Researcher: The target is a putative export chaperone involved in flagellar synthesis, from Gammaproteobacteria. The site lies across its helices, and the starting design is a 71-residue minibinder.

Target: MQDLSALFAQATQHCEQFIELLERERQALLDQDMPTLESLIQAKAPLIEALNADGQALAAHCARLGKPDSMSLTAFIASLNVPGLAEQHAAFLSAAEQCESSNLHNARLIRHSQHINSSLLDLLRNQGEASQNVYDRQGNASRSASGRPISRA

Starting binder: MSFEERIKSFFASAGEEDLEEYEKLKKELKELEESDDDDNKEKIKEVLKKLIILIQKVLNSQMIVFILNKI

The two are predicted to dock like this:
């Protein structure tokens, strides 16, 4: 069983690897690079499983050391008086906060990407091709319900 | 565990809205793939794009849940 210091260092490393994937995801979203986004899914899954395993190992080790359920992890780490352990825990918290911040940034980009694609399709439908093709693209139910003012105006 | 089974397990832990969208897109993809219509190739690409983006969203959310549960 790895000690707590090693477990925090390992979790930090996994967070840092995930941050790198999120940075690549951000660029792929901006470039609409779907093949890269697909490959990133494959890279992320094992890191997520590793982070879950890190958390389970940390919880199990703290339980073996007698951490009460009512005590915060921070207080428990301080109570152990192990040199360097509090610093390793703080480094993990910092890396985790960076993961959260980067994820929130990417979530915003995902919403903008979906919006832009929808607007582009509406604009293309208004090109007026062949006998008012916009008027009868054969998606009438969808356009009638949502896009009629733009397509038919 | 296969990659698809692994992905589905992450969706089972996600909110009902994301799981429902995932199943809807998978059903739509299956129906398009079973049709032998050449026009479906572009629709399949659009559904795949939506699936890839949704999977990215859910994986990132699961990563955050696992991290926050251990802080």

Modeller: The binder's third helix runs along a largely hydrophobic surface, including target Met34, Ile41, Ile48 and Leu51, with its first helix alongside. All structures and binding changes here are computed, and none is confirmed by measurement.

Researcher: Do the binder substitutions Phe3→Met and Gln56→Lys make the association less stable?

Modeller: Yes, it is predicted to be less stable. First-helix Phe3 touches target Ile41 and Gln42, while third-helix Gln56 hydrogen-bonds to target Lys44 and the Leu37 backbone. The variant has no reliable pose. Lys56 might repel target Lys44, but the two effects cannot be separated.

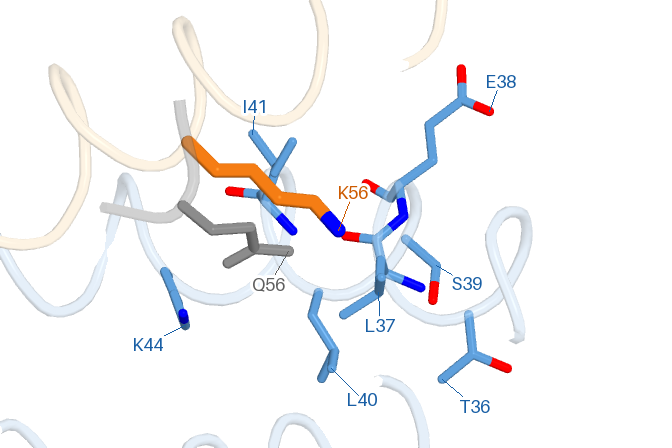
Gln56→Lys overlaid on the earlier pose, with the old side chain gray, the new orange, and target residues including Leu37 and Lys44 blue. Each close-up shows one of several predicted models, with close polar atoms joined by dashes; the description keeps to bonds found in a majority of the models.

Researcher: Which binds more tightly, Gln56→Glu alone or the starting design?

Modeller: The starting design, by prediction. Glutamate keeps glutamine's shape but cannot donate a hydrogen bond, and its charge may be costly beside target Ile41. That is inference, since the variant's placement is uncertain.

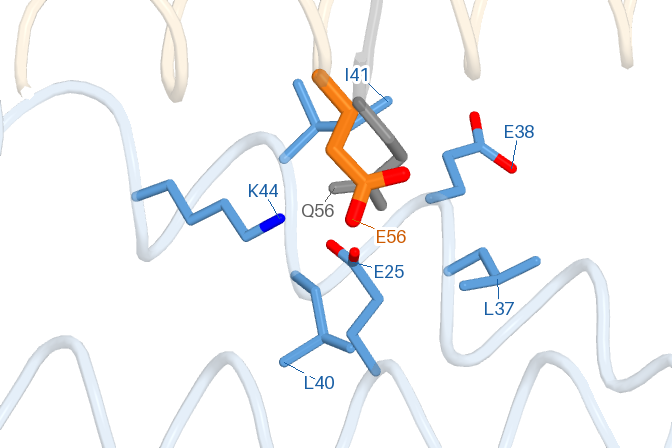
Gln56→Glu overlaid on the earlier pose, near target Leu37, Ile41 and Lys44.

Researcher: Is Ile7→Glu with Ile67→Met worth synthesizing for tighter binding?

Modeller: No, it is expected to bind worse. Binder Ile7 grazes target Ile41, and Ile67 nestles among target Cys15, Leu51, Ala96 and Cys99. Added charge or a more flexible chain could disturb these nonpolar contacts, but no dependable pose shows which.

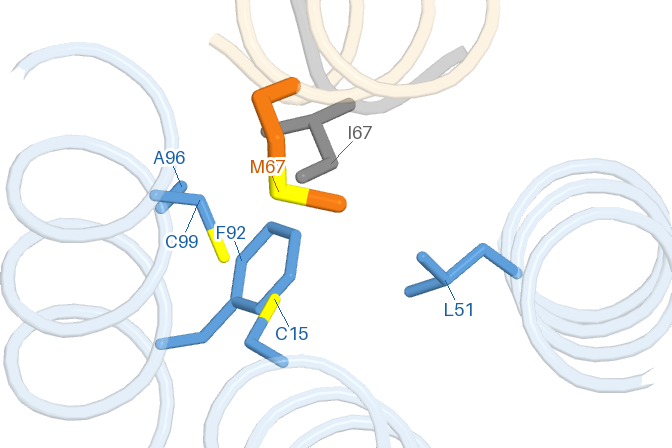
Ile67→Met overlaid on the earlier pose, near target Cys15, Leu51 and Cys99.

Researcher: Do Phe66→Trp and Ile67→Leu destabilize the association?

Modeller: No, the modelled association becomes more stable, and this is now the running best. Near the third helix's end, Phe66 touches target Ile48 and Asn52. The larger Trp66 meets target Leu51, Asn52 and Phe92, and its ring NH allows a hydrogen bond to the Leu51 backbone. Leu67 keeps target Ala96 and trades its other neighbours for Glu100. Either substitution could contribute.

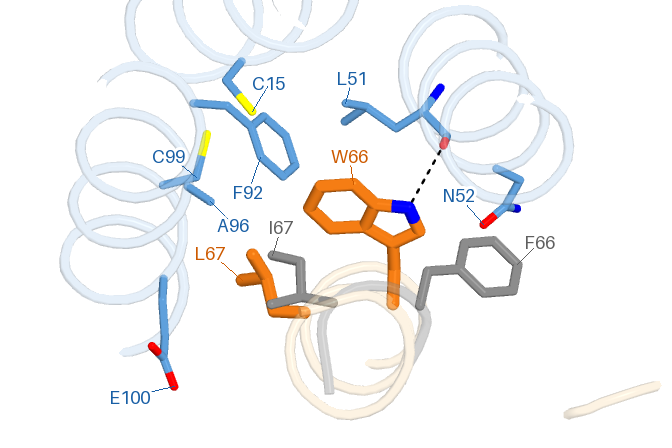
Phe66→Trp and Ile67→Leu near target Leu51, Phe92 and Ala96, with the old binder overlaid on the new pose.

Researcher: Compare Arg6→Asn plus Lys49→Leu with the running best: which binds more tightly?

Modeller: The running best is predicted to. Binder Arg6 lies against target Ala45 and Pro46 and forms a salt bridge with Glu49, while binder Lys49 touches target Met34. The variant cannot be placed reliably, but short, neutral asparagine would forfeit that bridge.

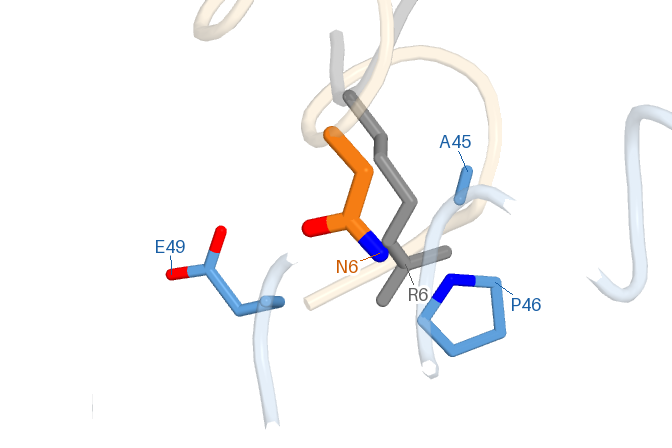
Arg6→Asn beside target Ala45, Pro46 and Glu49.

Researcher: Is Trp66→Tyr with Lys70→Asn worth making?

Modeller: No, its predicted binding is far worse, with no trustworthy pose. Tyrosine may fail to reproduce tryptophan's fit and its bond to target Leu51. Binder Lys70, which touches target Gly55, changes too, so the blame stays open.

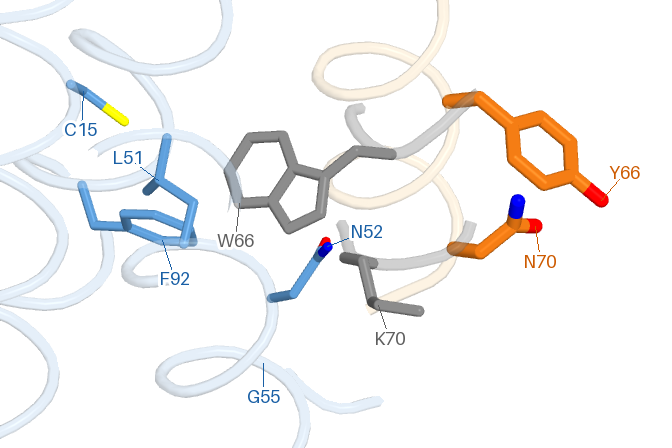
Trp66→Tyr and Lys70→Asn near target Leu51, Gly55 and Phe92.

Researcher: Does Gln56→Val make the association less stable?

Modeller: No, it is computed to be far more stable, and Val56 carries forward. Valine gives up glutamine's hydrogen bonds but stays against target Ile41 and Ile110. Elsewhere, binder Glu46 and Val47 gain contact with target Leu121, and Glu46 with Leu124. A compact, nonpolar side chain seems to suit the two isoleucines better than glutamine or a charged one.

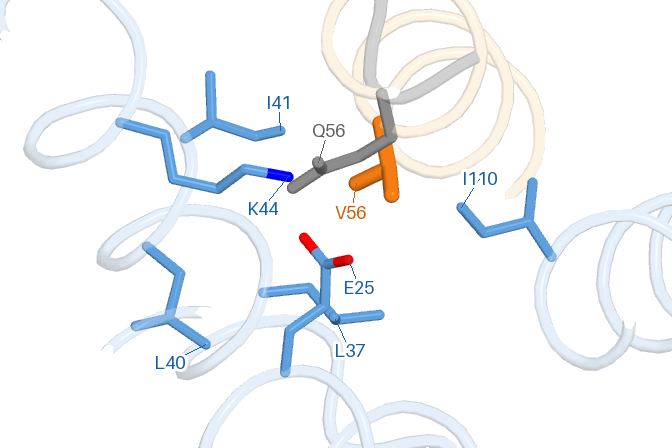
Gln56→Val near target Ile41, Lys44 and Ile110.

Researcher: Which binds more tightly, Glu46→Gln or the running best?

Modeller: Neither; they look equivalent in the predictions, so Glu46 stays. Gln46 keeps target Leu121 and Leu124 but loses Leu120, while binder Glu42 picks up target Leu124. The charge appears to matter little here.

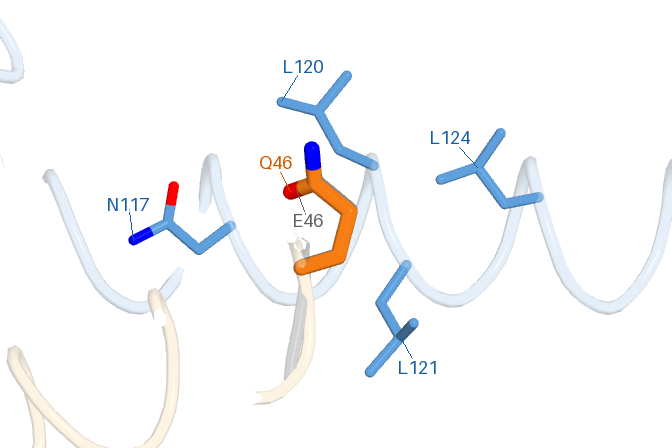
Glu46→Gln beside target Leu120, Leu121 and Leu124.

Researcher: Would Glu16→Ala with Lys43→Thr merit synthesis?

Modeller: No, expect much weaker binding. Glu16, in the binder's second helix, has no lasting target contact, while Lys43 rests on target Leu124. Threonine might shorten that reach or weaken the helix, but the variant's pose is unresolved.

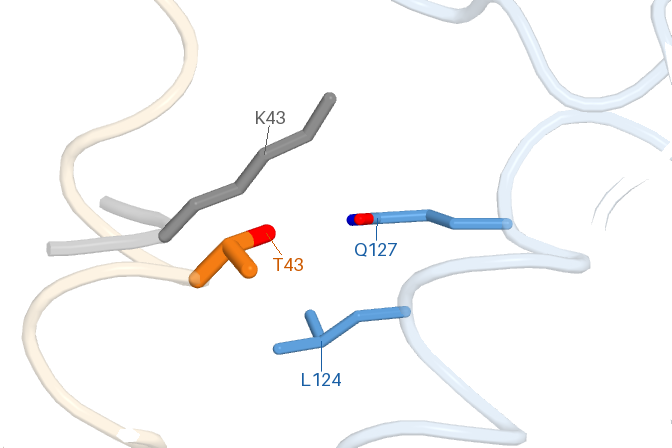
Lys43→Thr near target Leu124 and Gln127.

Researcher: Do Glu17→Asn and Trp66→Ser destabilize the complex?

Modeller: Yes, the predicted loss is large, and no clear pose emerges. Serine is presumably too small to fill tryptophan's space by target Leu51 and Phe92. Binder Glu17 has no persistent target contact, though its replacement could also matter.

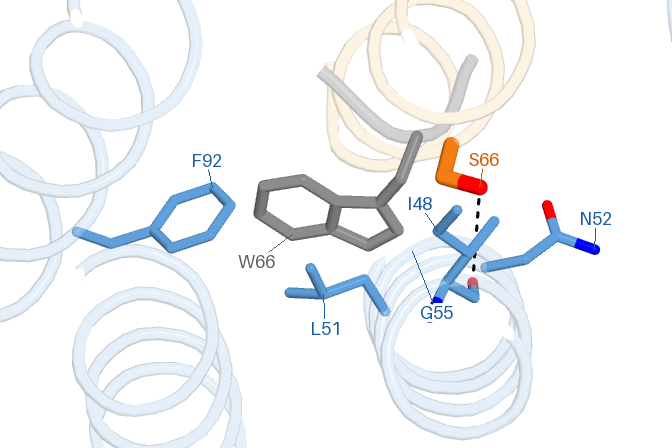
Trp66→Ser near target Leu51, Asn52 and Phe92.

Researcher: Between Glu17→His alone and the running best, which holds more tightly?

Modeller: The running best, by a wide predicted margin. Neither side chain at this second-helix position steadily touches the target, so direct contacts don't explain it. Binder Glu28 loses its salt bridge to target Arg125, and Val47 loses target Leu121, suggesting an indirect effect. This also cautions against blaming the previous step entirely on Ser66.

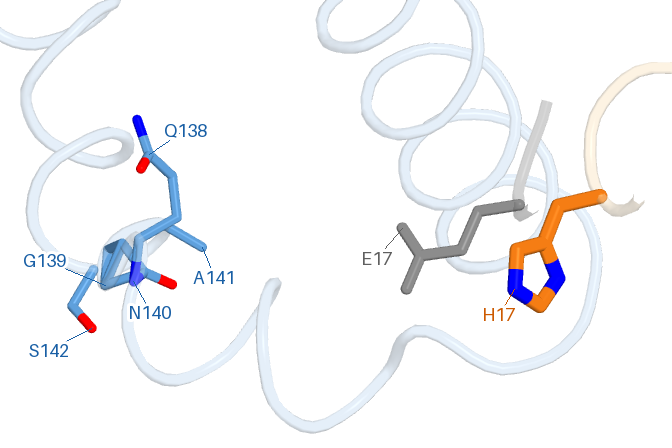
Glu17→His with target Gln138 through Ser142.

Researcher: Is a variant combining Glu46→Gln, Lys50→Val, Lys57→Glu and Lys70→Asn worth synthesizing?

Modeller: Likely yes: predicted binding improves, and all four carry forward. Gln46 now hydrogen-bonds to the side chain and backbone of target Asn117, keeping the leucine contacts. Lys50 bonds to target Ser118 but sits near the like-charged Arg125; Val50 removes that possible repulsion and lies against target Asn117 and Leu121. Glu57 keeps lysine's contact with target Ile110 and adds a hydrogen bond to Gln114. Asn70 only brushes target Gly55 and Phe92, where Lys70 no longer holds a contact. Since Gln46 alone changes little, the gain probably needs at least one of the others.

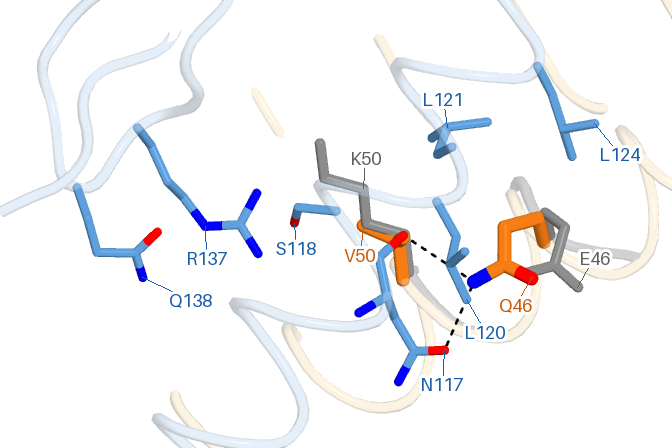
Glu46→Gln and Lys50→Val near target Asn117, Ser118 and Leu121.

Researcher: Do Arg6→Lys and Ile52→Val make the association less stable?

Modeller: No, computed stability is about the same, and neither is kept. Lys6 loses target Ala45 and Pro46 but preserves the Glu49 salt bridge. Val52, like isoleucine, touches target Met34, Leu37 and Glu38. Both seem to retain the essential chemistry.

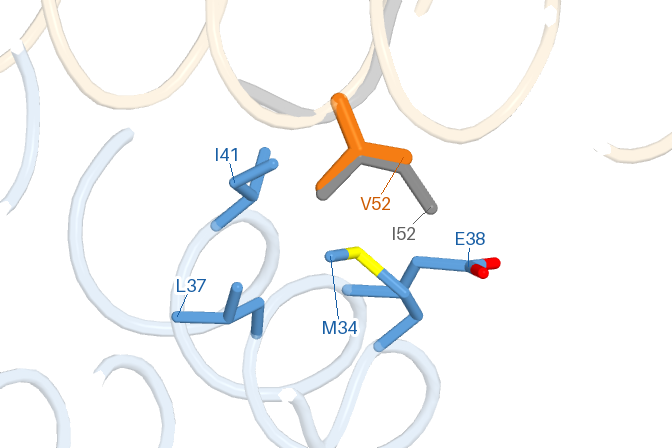
Ile52→Val beside target Met34, Leu37 and Glu38.

Researcher: Which binds more tightly, Phe10→Ala with Ile52→Met or the running best?

Modeller: Neither has a predicted edge, so the running best stands. Ala10 loses the ring's contacts with target Ala45, Ile48 and Glu49. The longer Met52 adds target Ile41, and binder Gln62 reaches target Ile48. Gains may offset losses, or both may be small.

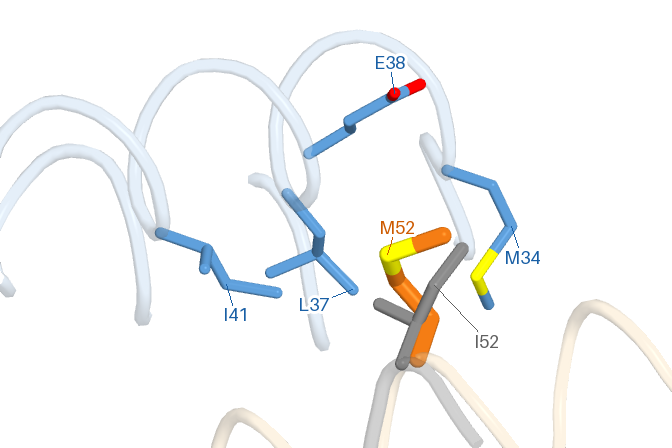
Ile52→Met beside target Met34, Glu38 and Ile41.

Researcher: Is Phe3→Met with Ile71→Ala worth making for tighter binding?

Modeller: Likely yes; it is predicted to bind better and becomes the running best. Met3 keeps target Gln42 and exchanges Ile41 for Ala45. At the binder's tip, Ile71 rests on target Ala96 and Glu97, whereas Ala71 only skims Leu93 and Ala96. Binder Ile64 gains target Leu104, but other contacts disappear, leaving the improvement without a clear explanation.

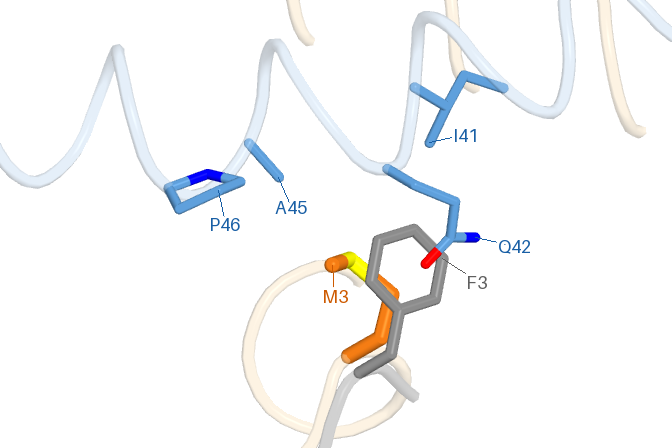
Phe3→Met near target Ile41, Gln42 and Ala45.

Researcher: Do Val47→Phe and Lys49→Leu destabilize the association?

Modeller: Yes, the modelled association is far less stable. Phe47 still touches target Leu121, and Leu49 keeps target Met34 while adding Glu38. However, the binder shifts: its Ile53 loses target Met34 and Gln114, and its Glu57 no longer rests against Gln114. The bulkier ring or the lost charge could be responsible.

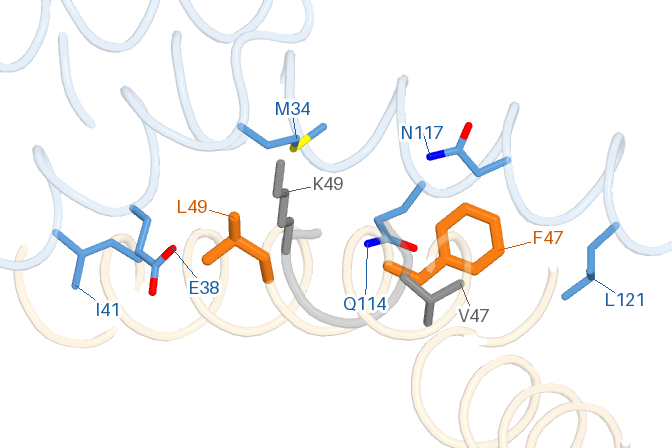
Val47→Phe and Lys49→Leu near target Met34, Glu38 and Leu121, with the old binder overlaid on the new pose.

Researcher: Which design is best overall?

Modeller: The one carrying Phe3→Met, Glu46→Gln, Lys50→Val, Gln56→Val, Lys57→Glu, Phe66→Trp, Ile67→Leu, Lys70→Asn and Ile71→Ala. It is predicted to bind far better than the start, with a confidently modelled interface.

Final binder: MSMEERIKSFFASAGEEDLEEYEKLKKELKELEESDDDDNKEKIKQVLKVLIILIVEVLNSQMIVWLLNNA

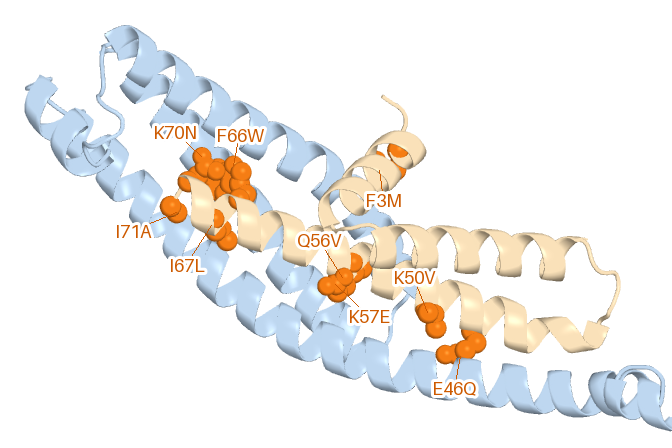
The final complex, with the target pale blue, the binder pale orange and side chains that differ from the start as orange spheres.

Researcher: What does this target want from a binder?

Modeller: The predictions favor a third helix with a largely nonpolar face. The clearest evidence is for a compact hydrophobic residue at binder position 56, against target Ile41 and Ile110. Trp66, Leu67 and Val50 are favored too, though only in combinations, with tryptophan offering both a broad ring and a hydrogen-bond donor. Binder Ile53, Leu59 and Met63 help form this face but are never varied, and position 52 appears to accept several hydrophobic side chains.

Around that face, the favored design pairs polar groups: binder Gln46 and Asn60 with target Asn117 and Asn103, a positive residue at binder position 6 with target Glu49, and binder Glu28 with target Arg125.

The predictions argue against charge at binder position 56 and against replacing Glu17 merely because it lacks contacts. More tentatively, since these changes come paired with others, they discourage shrinking Trp66, neutralizing Arg6, Lys43 or Lys49, and enlarging Val47.